The starting design is a helical minibinder of 70 residues, modelled against shikimate kinase from Rothia.

Target sequence: MQEGFLDRQRPIIMIGPMAAGKSYIGSHLARFYGYKFIDADTYFVEKFGPIPDFFREHGEAAFRRAETEVIREVLESPAFRNCIFSLGGGAPMTDSVAEMLRGETVIYVQVDAETVRPRIEGNKTRPLLQPNPVQRWKEIMNDRRSRYEELASYVLDARGNPGISQMTAEIQQFILSRKTRSSK

Starting binder sequence: SKDEEFQEEFREFERELEEAGVDEEKAYSAAGRFLERIARRFPKEYQMFGIDLASEAVQEHLKRARKRAQ

Predicted starting complex, target first:
């Protein structure tokens, strides 16, 4: 027989900076271990249409409010139990989102500039003009790192591009360890 | 090159921000146009950092522009 609705795993939230690989890791975790996968930006687009159009018509404050409601829906709705839920890099900076994440299972995907550089510049090493994507990444990360660390239930070290099987197994082991503690 | 084309798009976005001054509607309209072009022409870069890059640029610009207006 199916488990009772209240026994299903609450969403496992993935946070971290842009280019960290949250959706790649999250979708593989979901596929390997039998979760659903939801990306917050994708779900936003489903509900509200293209983000560039939303930004143009309504601005960032409205975008962050709508993003907050998307996140609230996923966290509160029983329809989204047993899922891996990846957030956009800026979502945890919104105070109401951060408050909703406290007490949830939050995986911070930790990367550094050297790990992300090939993803955003290709492999060139010449002097860079402003705006420099890697320099912009570092600046944004400096503003955000402490919030990611504060909210994390678990820090997944993705620096140096560990194997996907290793990373997803690490997360799954952590998820299972929380269930054991919770049942006691 | 593709890198030069992306940098030209970002510089044009920056020019539009300067023209907007303290006008938030104009600044976010410029951000939306930038994001739309990047999403179409540079989908990898858009998915990786487009929203964050545009958001940070508008916020930095408005902060500076408001200081200059004081």
């Amino acid at each position: 027989m199916q488990e009772g609705f209240l026994d299903r795993q609450r969403p496992i939230i993935m946070i971290g900076p842009m280019a960290a690989g949250k959706s790649y890791i999250g979708s593989h975790l979901a596929r390997f271990y039998g979760y659903k996968f939801i990306d917050a930006d994708t779900y936003f687009v489903e509900k509200f249409g293209p983000i560039p159009d939303f930004f143009r018509e309504h601005g960032e404050a409205a975008f962050r409010r709508a993003e907050t409601e998307v996140i609230r829906e996923v966290l509160e709705s029983p329809a989204f139990r047993n899922c891996i839920f990846s957030l956009g890099g800026g979502a945890p900076m919104t105070d109401s989102v951060a408050e909703m994440l406290r007490g949830e299972t939050v995986i911070y995907v930790q990367v550094d500039a050297e790990t992300v550089r090939p993803r955003i510049e290709g492999n060139k090493t010449r002097p860079l003009l402003q705006p420099n994507p890697v320099q912009r990444w570092k600046e944004i990360m400096n503003d955000r790192r402490s919030r990611y660390e504060e909210l994390a239930s678990y820090v997944l070290d993705a620096r140096g591009n560990p194997g996907i099987s290793q990373m997803t197994a690490e997360i799954q082991q952590f998820i299972l360890s929380r269930k054991t503690r919770s049942s006691k | 090159s593709k890198d030069e084309e992306f940098q030209e798009e970002f510089r044009e976005f920056e020019r539009e921000l300067e023209e907007a001054g303290v006008d938030e509607e104009k600044a976010y309209s410029a951000a939306g146009r930038f994001l739309e072009r990047i999403a179409r022409r540079f989908p990898k870069e858009y998915q990786m950092f487009g929203i964050d890059l545009a958001s940070e640029a508008v916020q930095e610009h408005l902060k500076r522009a408001r200081k200059r207006a004081q």

All structures and outcomes described here are computed, and none has been tested by experiment.

The binder meets the target with all four of its helices. In helix 1, Q7 hydrogen-bonds to the backbone of target P131, and E14 forms a salt bridge with target R136. Y28 and L35 of helix 2, with Y46 of helix 3, cover the target surface formed by P52, F55, G59 and E60. Binder M48 lies against target A19 and R119, and F49, in the following loop, against target M18 and I120. Helix 4 contributes a run of contacts from I51 to Q59, among them a salt bridge between its D52 and target R144.

Each new design is made from, and compared with, the best one so far, called the working design. Mutations always refer to the binder.

## Design 1: S29A, E36S and E56H

In helix 2, S29 grazes target R56, while E36 forms a salt bridge with that arginine but also lies near the acidic target D53. In helix 4, E56 rests on target I140, close to another acid, D143. The S29A/E36S/E56H variant is predicted to bind the target far better, and it becomes the working design.

A29 still grazes R56, S36 lightly touches target P52, D53 and R56, and H56 keeps the contact with I140. Relief of two like-charge pairings plausibly outweighs the lost salt bridge, although no single mutation can be credited.

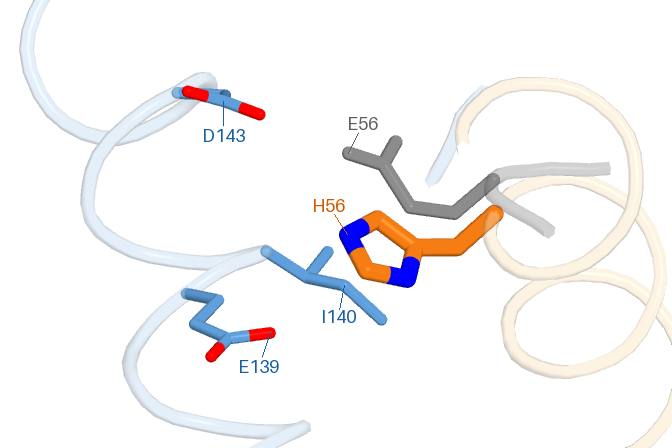
E56H beside target E139, I140 and D143, with the old side chain in gray, the new one in orange and target residues in blue. These views use one predicted model apiece and draw its polar contacts as dashes; the text follows the consensus of the predictions, so the two can differ.

## Design 2: F49D

The ring of F49, in the loop between helices 3 and 4, sits against target M18 and I120. Under F49D, predicted affinity for the target drops steeply, and the mutation is discarded.

The complex cannot be modelled reliably, so there are no new contacts to inspect. The likely cause is that a short, charged side chain cannot replace an aromatic ring on a hydrophobic patch, where it would shed water for little return.

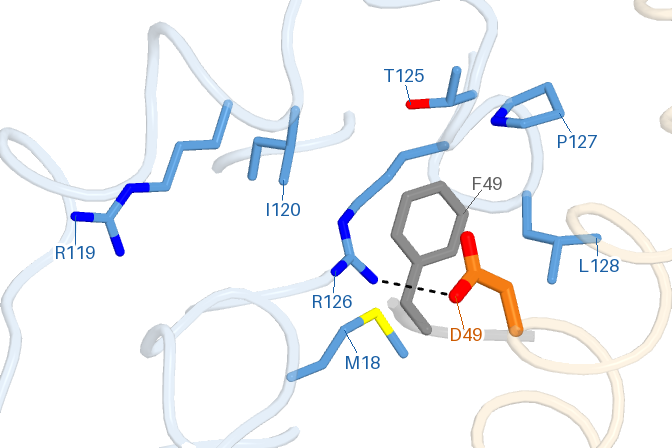
F49D among target residues including M18, R119 and I120.

## Design 3: Q47R

Q47, in helix 3, has no consistent contact with the target. Predicted engagement of the target by the Q47R variant strengthens, and the mutation is carried forward.

R47 finds no steady partner either, and the salt bridge between binder E14 and target R136 disappears. The contacts do not explain the gain.

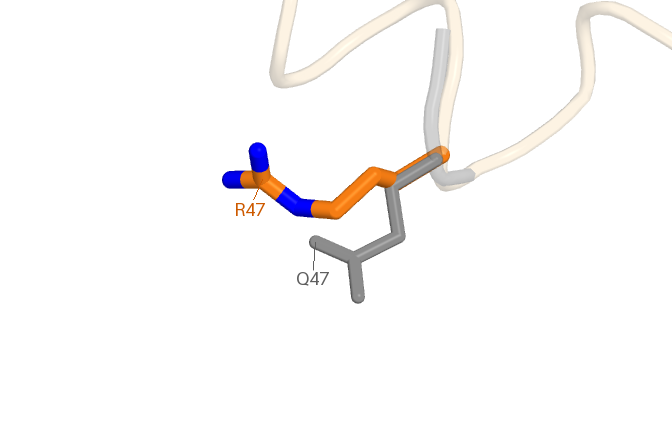
Q47R, with no target residue near enough to be drawn.

## Design 4: A29Y and F49M

Binder A29 only brushes target R56, whereas F49 is seated on target M18 and I120. With A29Y and F49M in place, modelled binding falls sharply, and neither is kept.

No dependable binding mode emerges. Methionine is hydrophobic but may lack the flat, rigid surface that the patch favors, and tyrosine may be too bulky beside R56. Either mutation, or both, could be responsible.

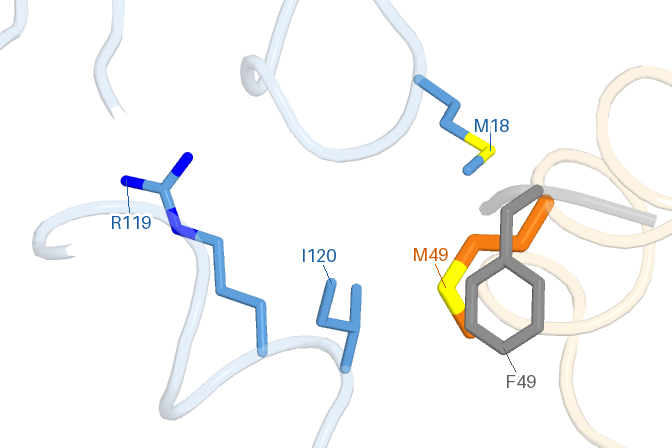
F49M beside target M18, R119 and I120.

## Design 5: Y28R and I51W

Y28, in helix 2, lies across target F55, G59 and E60 and hydrogen-bonds to the last of these. Binder I51, in helix 4, meets the target's own I51 and F55. With Y28R and I51W, the modelled complex seems much more loosely bound, so the working design stands.

The binder's placement becomes uncertain. Both mutations alter the packing around target F55: arginine gives up the aromatic ring, even if it could pair with target E60, and tryptophan may overfill a space suited to isoleucine. Their effects cannot be separated.

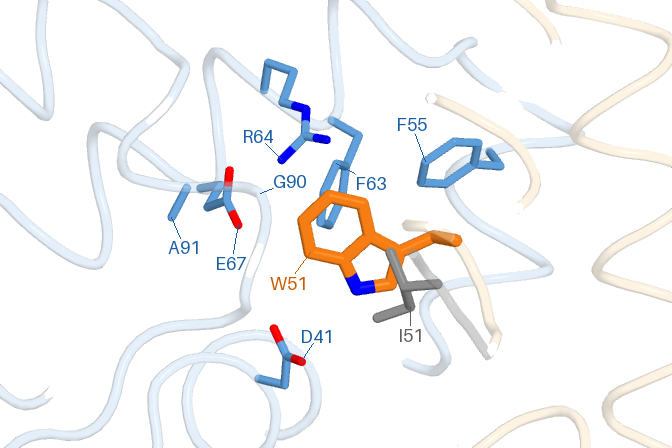
I51W among target residues including F55, F63 and R64.

## Design 6: D3E, A29G and F49V

D3, in helix 1, rests against target G122 and N123. A29 skims target R56, and F49 covers target M18 and I120. For the D3E/A29G/F49V variant, the prediction is that it binds the target far worse, and it is set aside.

The model offers no trustworthy arrangement of the two chains. Valine may be too short to cover the hydrophobic patch, in keeping with the earlier replacements of F49. Glycine could also destabilize helix 2, however, and the effect of D3E is unknown.

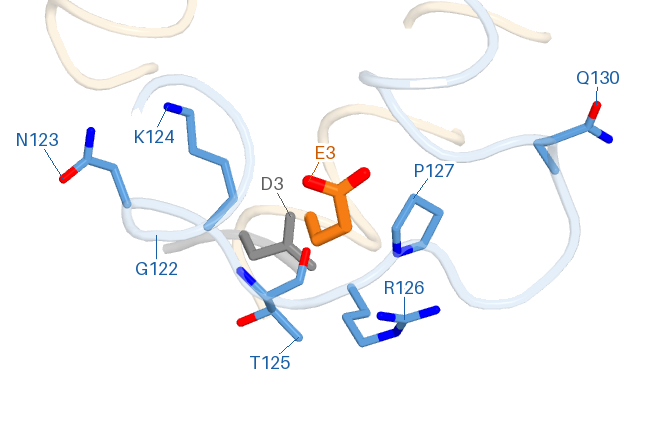
D3E near target residues including G122, N123 and K124.

## Design 7: Y46L

Y46, in helix 3, lies against target P52. The Y46L variant is predicted to bind the target far worse, and the tyrosine is retained.

The variant has no well-defined position on the target. Aromatic rings often stack favorably on proline, and this single mutation suggests that hydrophobicity alone cannot substitute for the shape or reach of tyrosine.

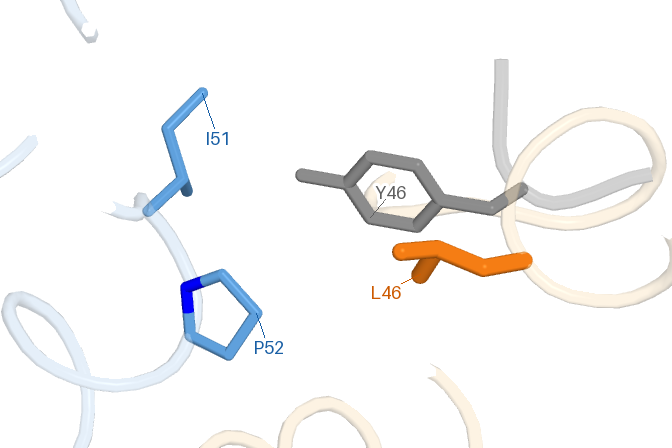
Y46L beside target I51 and P52.

## Design 8: E60Q

The binder's E60, in helix 4, holds its negative charge near target D143. Under E60Q, computed affinity for the target stays about the same, and the working design keeps its glutamate.

Q60 makes only glancing contact with D143, while binder D3 loses its contacts with target G122 and N123. The repulsion may be weak to begin with, or its relief may be offset by the loss elsewhere.

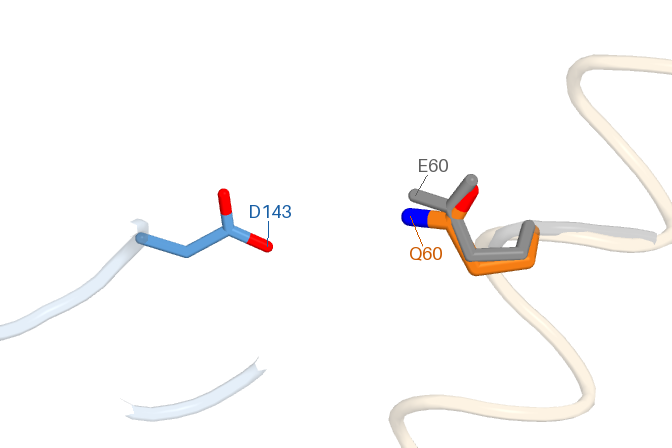
E60Q beside target D143.

## Design 9: D52E

D52, in helix 4, touches target M18, hydrogen-bonds to the backbone of target G90 and forms a salt bridge with target R144. Predicted engagement of the target by the D52E variant weakens greatly, and the mutation is dropped.

No reliable complex is obtained. Because the charge is unchanged, geometry is the probable cause: one extra methylene group may push the carboxylate beyond the spot where it fits between its partners.

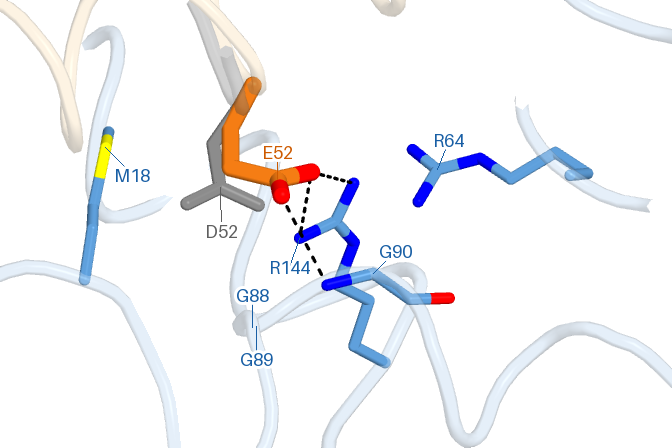
D52E among target residues including M18, G90 and R144.

## Design 10: F34W

F34, in helix 2, makes no lasting contact with the target. With F34W in place, predicted binding rises, and this variant becomes the working design.

W34 also stays off the target, but the interface adjusts. Binder L53 settles against target R136, D3 leaves target G122 and N123, and D52 loses its hydrogen bond to target G90. The larger ring may act indirectly, through the packing of the binder's own helices, though the contacts do not establish this.

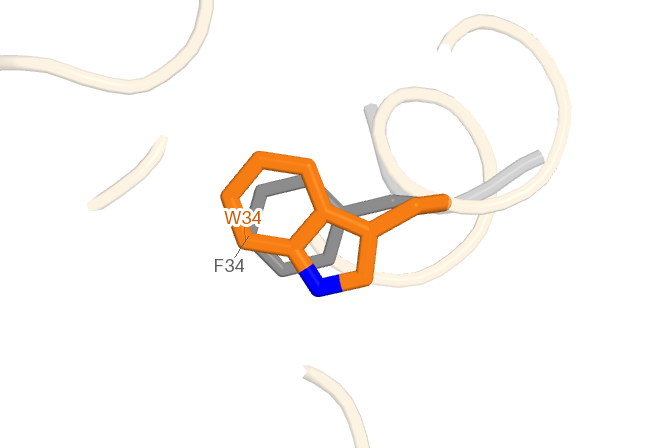
F34W, with no target residue close enough to appear.

## Design 11: S36V

S36, in helix 2, lightly touches target P52, D53 and R56. With S36V, the computed complex seems far more loosely bound, and serine stays.

V36 presses more closely on P52 and R56. Binder F6 and A39 gain contacts with target L129 and P52, respectively, and binder R40 forms a salt bridge with target D53. In exchange, binder F10 parts from target R136, Y28 from target G59 and Y46 from target P52. The branched side chain may nudge the binder out of a better seating, a cost that the added contacts apparently do not repay.

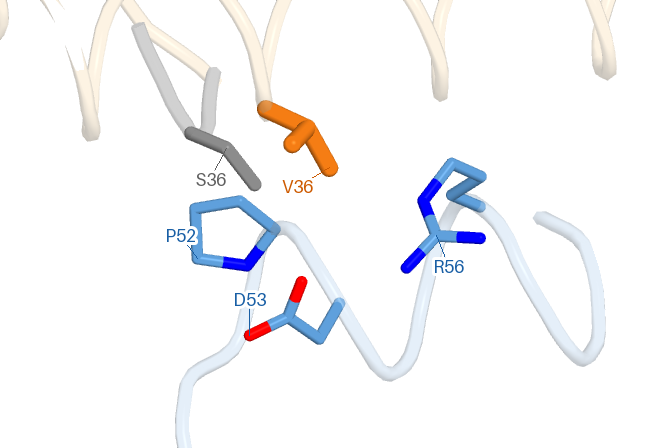
S36V beside target P52, D53 and R56.

## Design 12: D3W, Y28N and M48V

In the working design, D3 now touches target K124. Y28 covers target F55, G59 and E60, with a hydrogen bond to E60, and M48 of helix 3 lies against target A19 and R119. The verdict on the D3W/Y28N/M48V variant is that it is expected to bind worse, and it is not adopted.

The binder docks differently, with W3 on target E60, N28 on target P127 and V48 just reaching target D143 and R144. Shortening two interface side chains may remove support for the original orientation, although the new tryptophan could also favor the alternative.

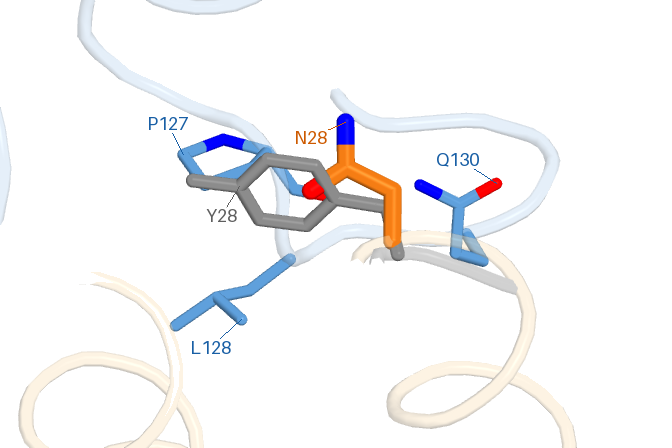
Y28N near target P127, L128 and Q130, with the old binder laid onto the new pose.

## Design 13: E25A and A29S

Both positions lie in helix 2, where E25 has no steady partner on the target and A29 grazes target R56. The E25A/A29S variant is predicted to bind the target better, and both mutations enter the working design.

A25 remains out of contact, the restored S29 still grazes R56, and binder D52 regains its hydrogen bond to the backbone of target G90. That bond may contribute, but it is unclear how either mutation brings it back. Since S29A and its reversal each accompany a gain, either small residue appears acceptable here.

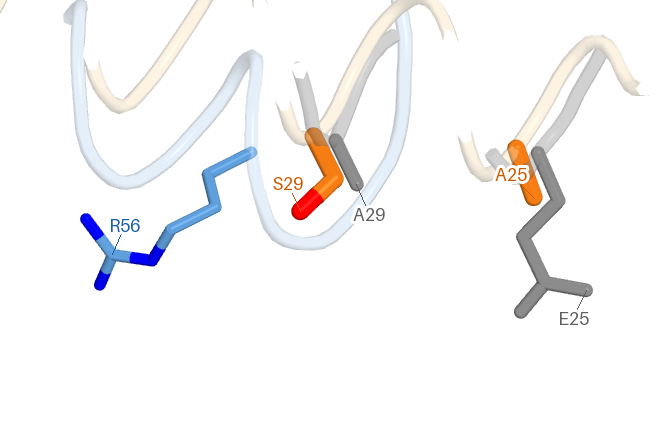
A29S and E25A, shown with target R56.

## Design 14: G32F

G32, in helix 2, sits just within reach of target P52, F55 and R56. Under G32F, predicted affinity for the target goes down sharply, and the glycine is kept.

The binder takes up another orientation, in which F32 contacts target M18, I120, P133, R136, W137 and I140. Glycine probably lets helix 2 approach the target closely, leaving no room for a ring in the original arrangement.

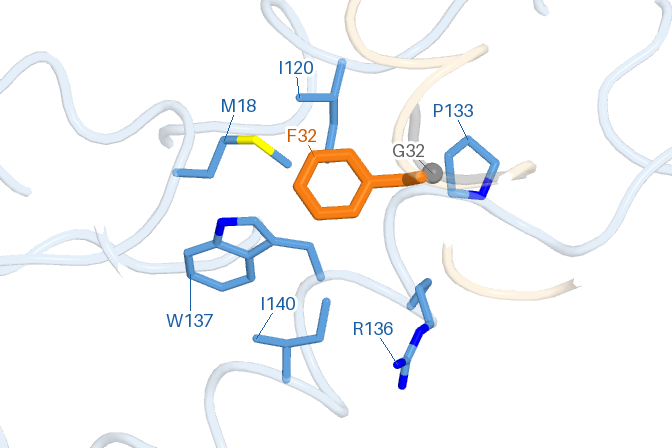
G32F among target M18, I120, P133, R136, W137 and I140, with the old binder laid onto the new pose.

## Design 15: F49N and Q59V

The loop residue F49 rests on target M18 and I120, and Q59, in helix 4, hydrogen-bonds to target E60. Modelled engagement of the target by the F49N/Q59V variant wanes severely, leaving the working design unchanged.

The binder cannot be placed with any certainty. Asparagine puts a polar group on the hydrophobic patch, while valine removes a hydrogen-bond donor. The result agrees with the other replacements of F49, but the share due to Q59V is unresolved.

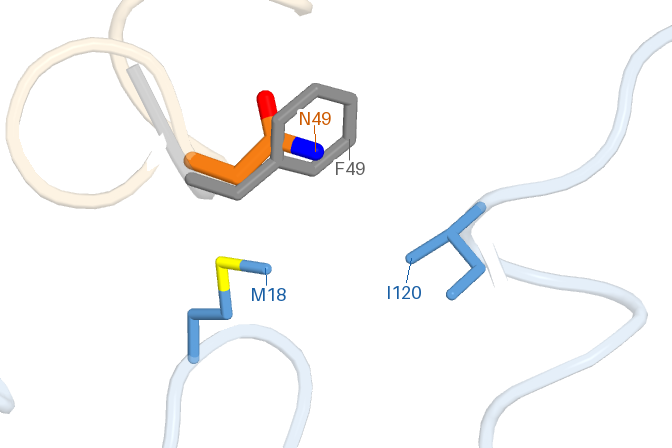
F49N beside target M18 and I120.

## Design 16: S36K

Binder S36 makes light contact with target P52, D53 and R56. With S36K in place, predicted binding falls, and the mutation is not retained.

K36 forms a salt bridge with D53, while binder Q7 gains a contact with target P133 and binder I51 with target F63. These gains do not explain the decline. One possibility is that a long, charged side chain fits poorly where the opposite charges of D53 and R56 lie together, since pairing with one brings it near the other.

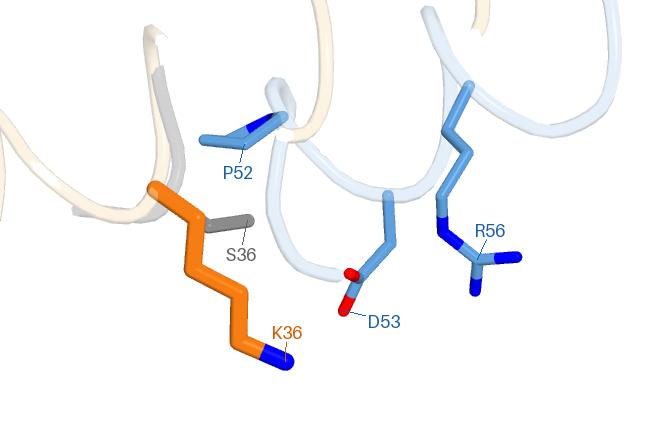
S36K beside target P52, D53 and R56.

## The final design

Design 13 is the best overall, with a confidently modelled interface and far better predicted binding than the start. It carries E25A, F34W, E36S, Q47R and E56H, position 29 having returned to serine.

Final binder sequence: SKDEEFQEEFREFERELEEAGVDEAKAYSAAGRWLSRIARRFPKEYRMFGIDLASHAVQEHLKRARKRAQ

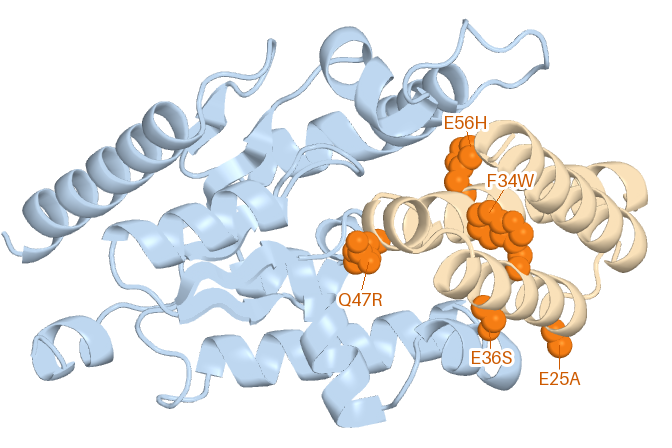
The whole final complex, with the target in pale blue, the binder in pale orange and the side chains that differ from the start as orange spheres.

## What the target wants from a binder

The predictions favor a binder that spans two hydrophobic patches on the target. At target M18 and I120 they favor phenylalanine at binder position 49, with M48 alongside on target A19 and R119. Every design lacking F49 fares far worse, although only F49D isolates the position. The patch at target I51, P52 and F55 is covered by binder Y28, L35, Y46 and I51. The case for tyrosine at 46 is direct, while that for Y28 and I51 rests on combined mutations.

Polar contacts complete the fit. Binder position 52 favors aspartate over glutamate for meeting target R144 and the G90 backbone. Binder Y28, S55 and Q59 hydrogen-bond to target E60, and binder F10, E14 and L53 surround target R136. Histidine at 56 preserves the contact with target I140 without placing an acid beside D143, though neutralizing binder E60 near the same aspartate brings no gain.

Where helix 2 passes target P52 and R56, the predictions favor small residues: glycine at 32, serine at 36, and serine or alanine at 29. They argue against bulk, branching or charge on this face, even when it adds contacts. The remaining predicted gains accompany mutations outside the interface, such as Q47R and F34W, which leave the main contacting side chains in place.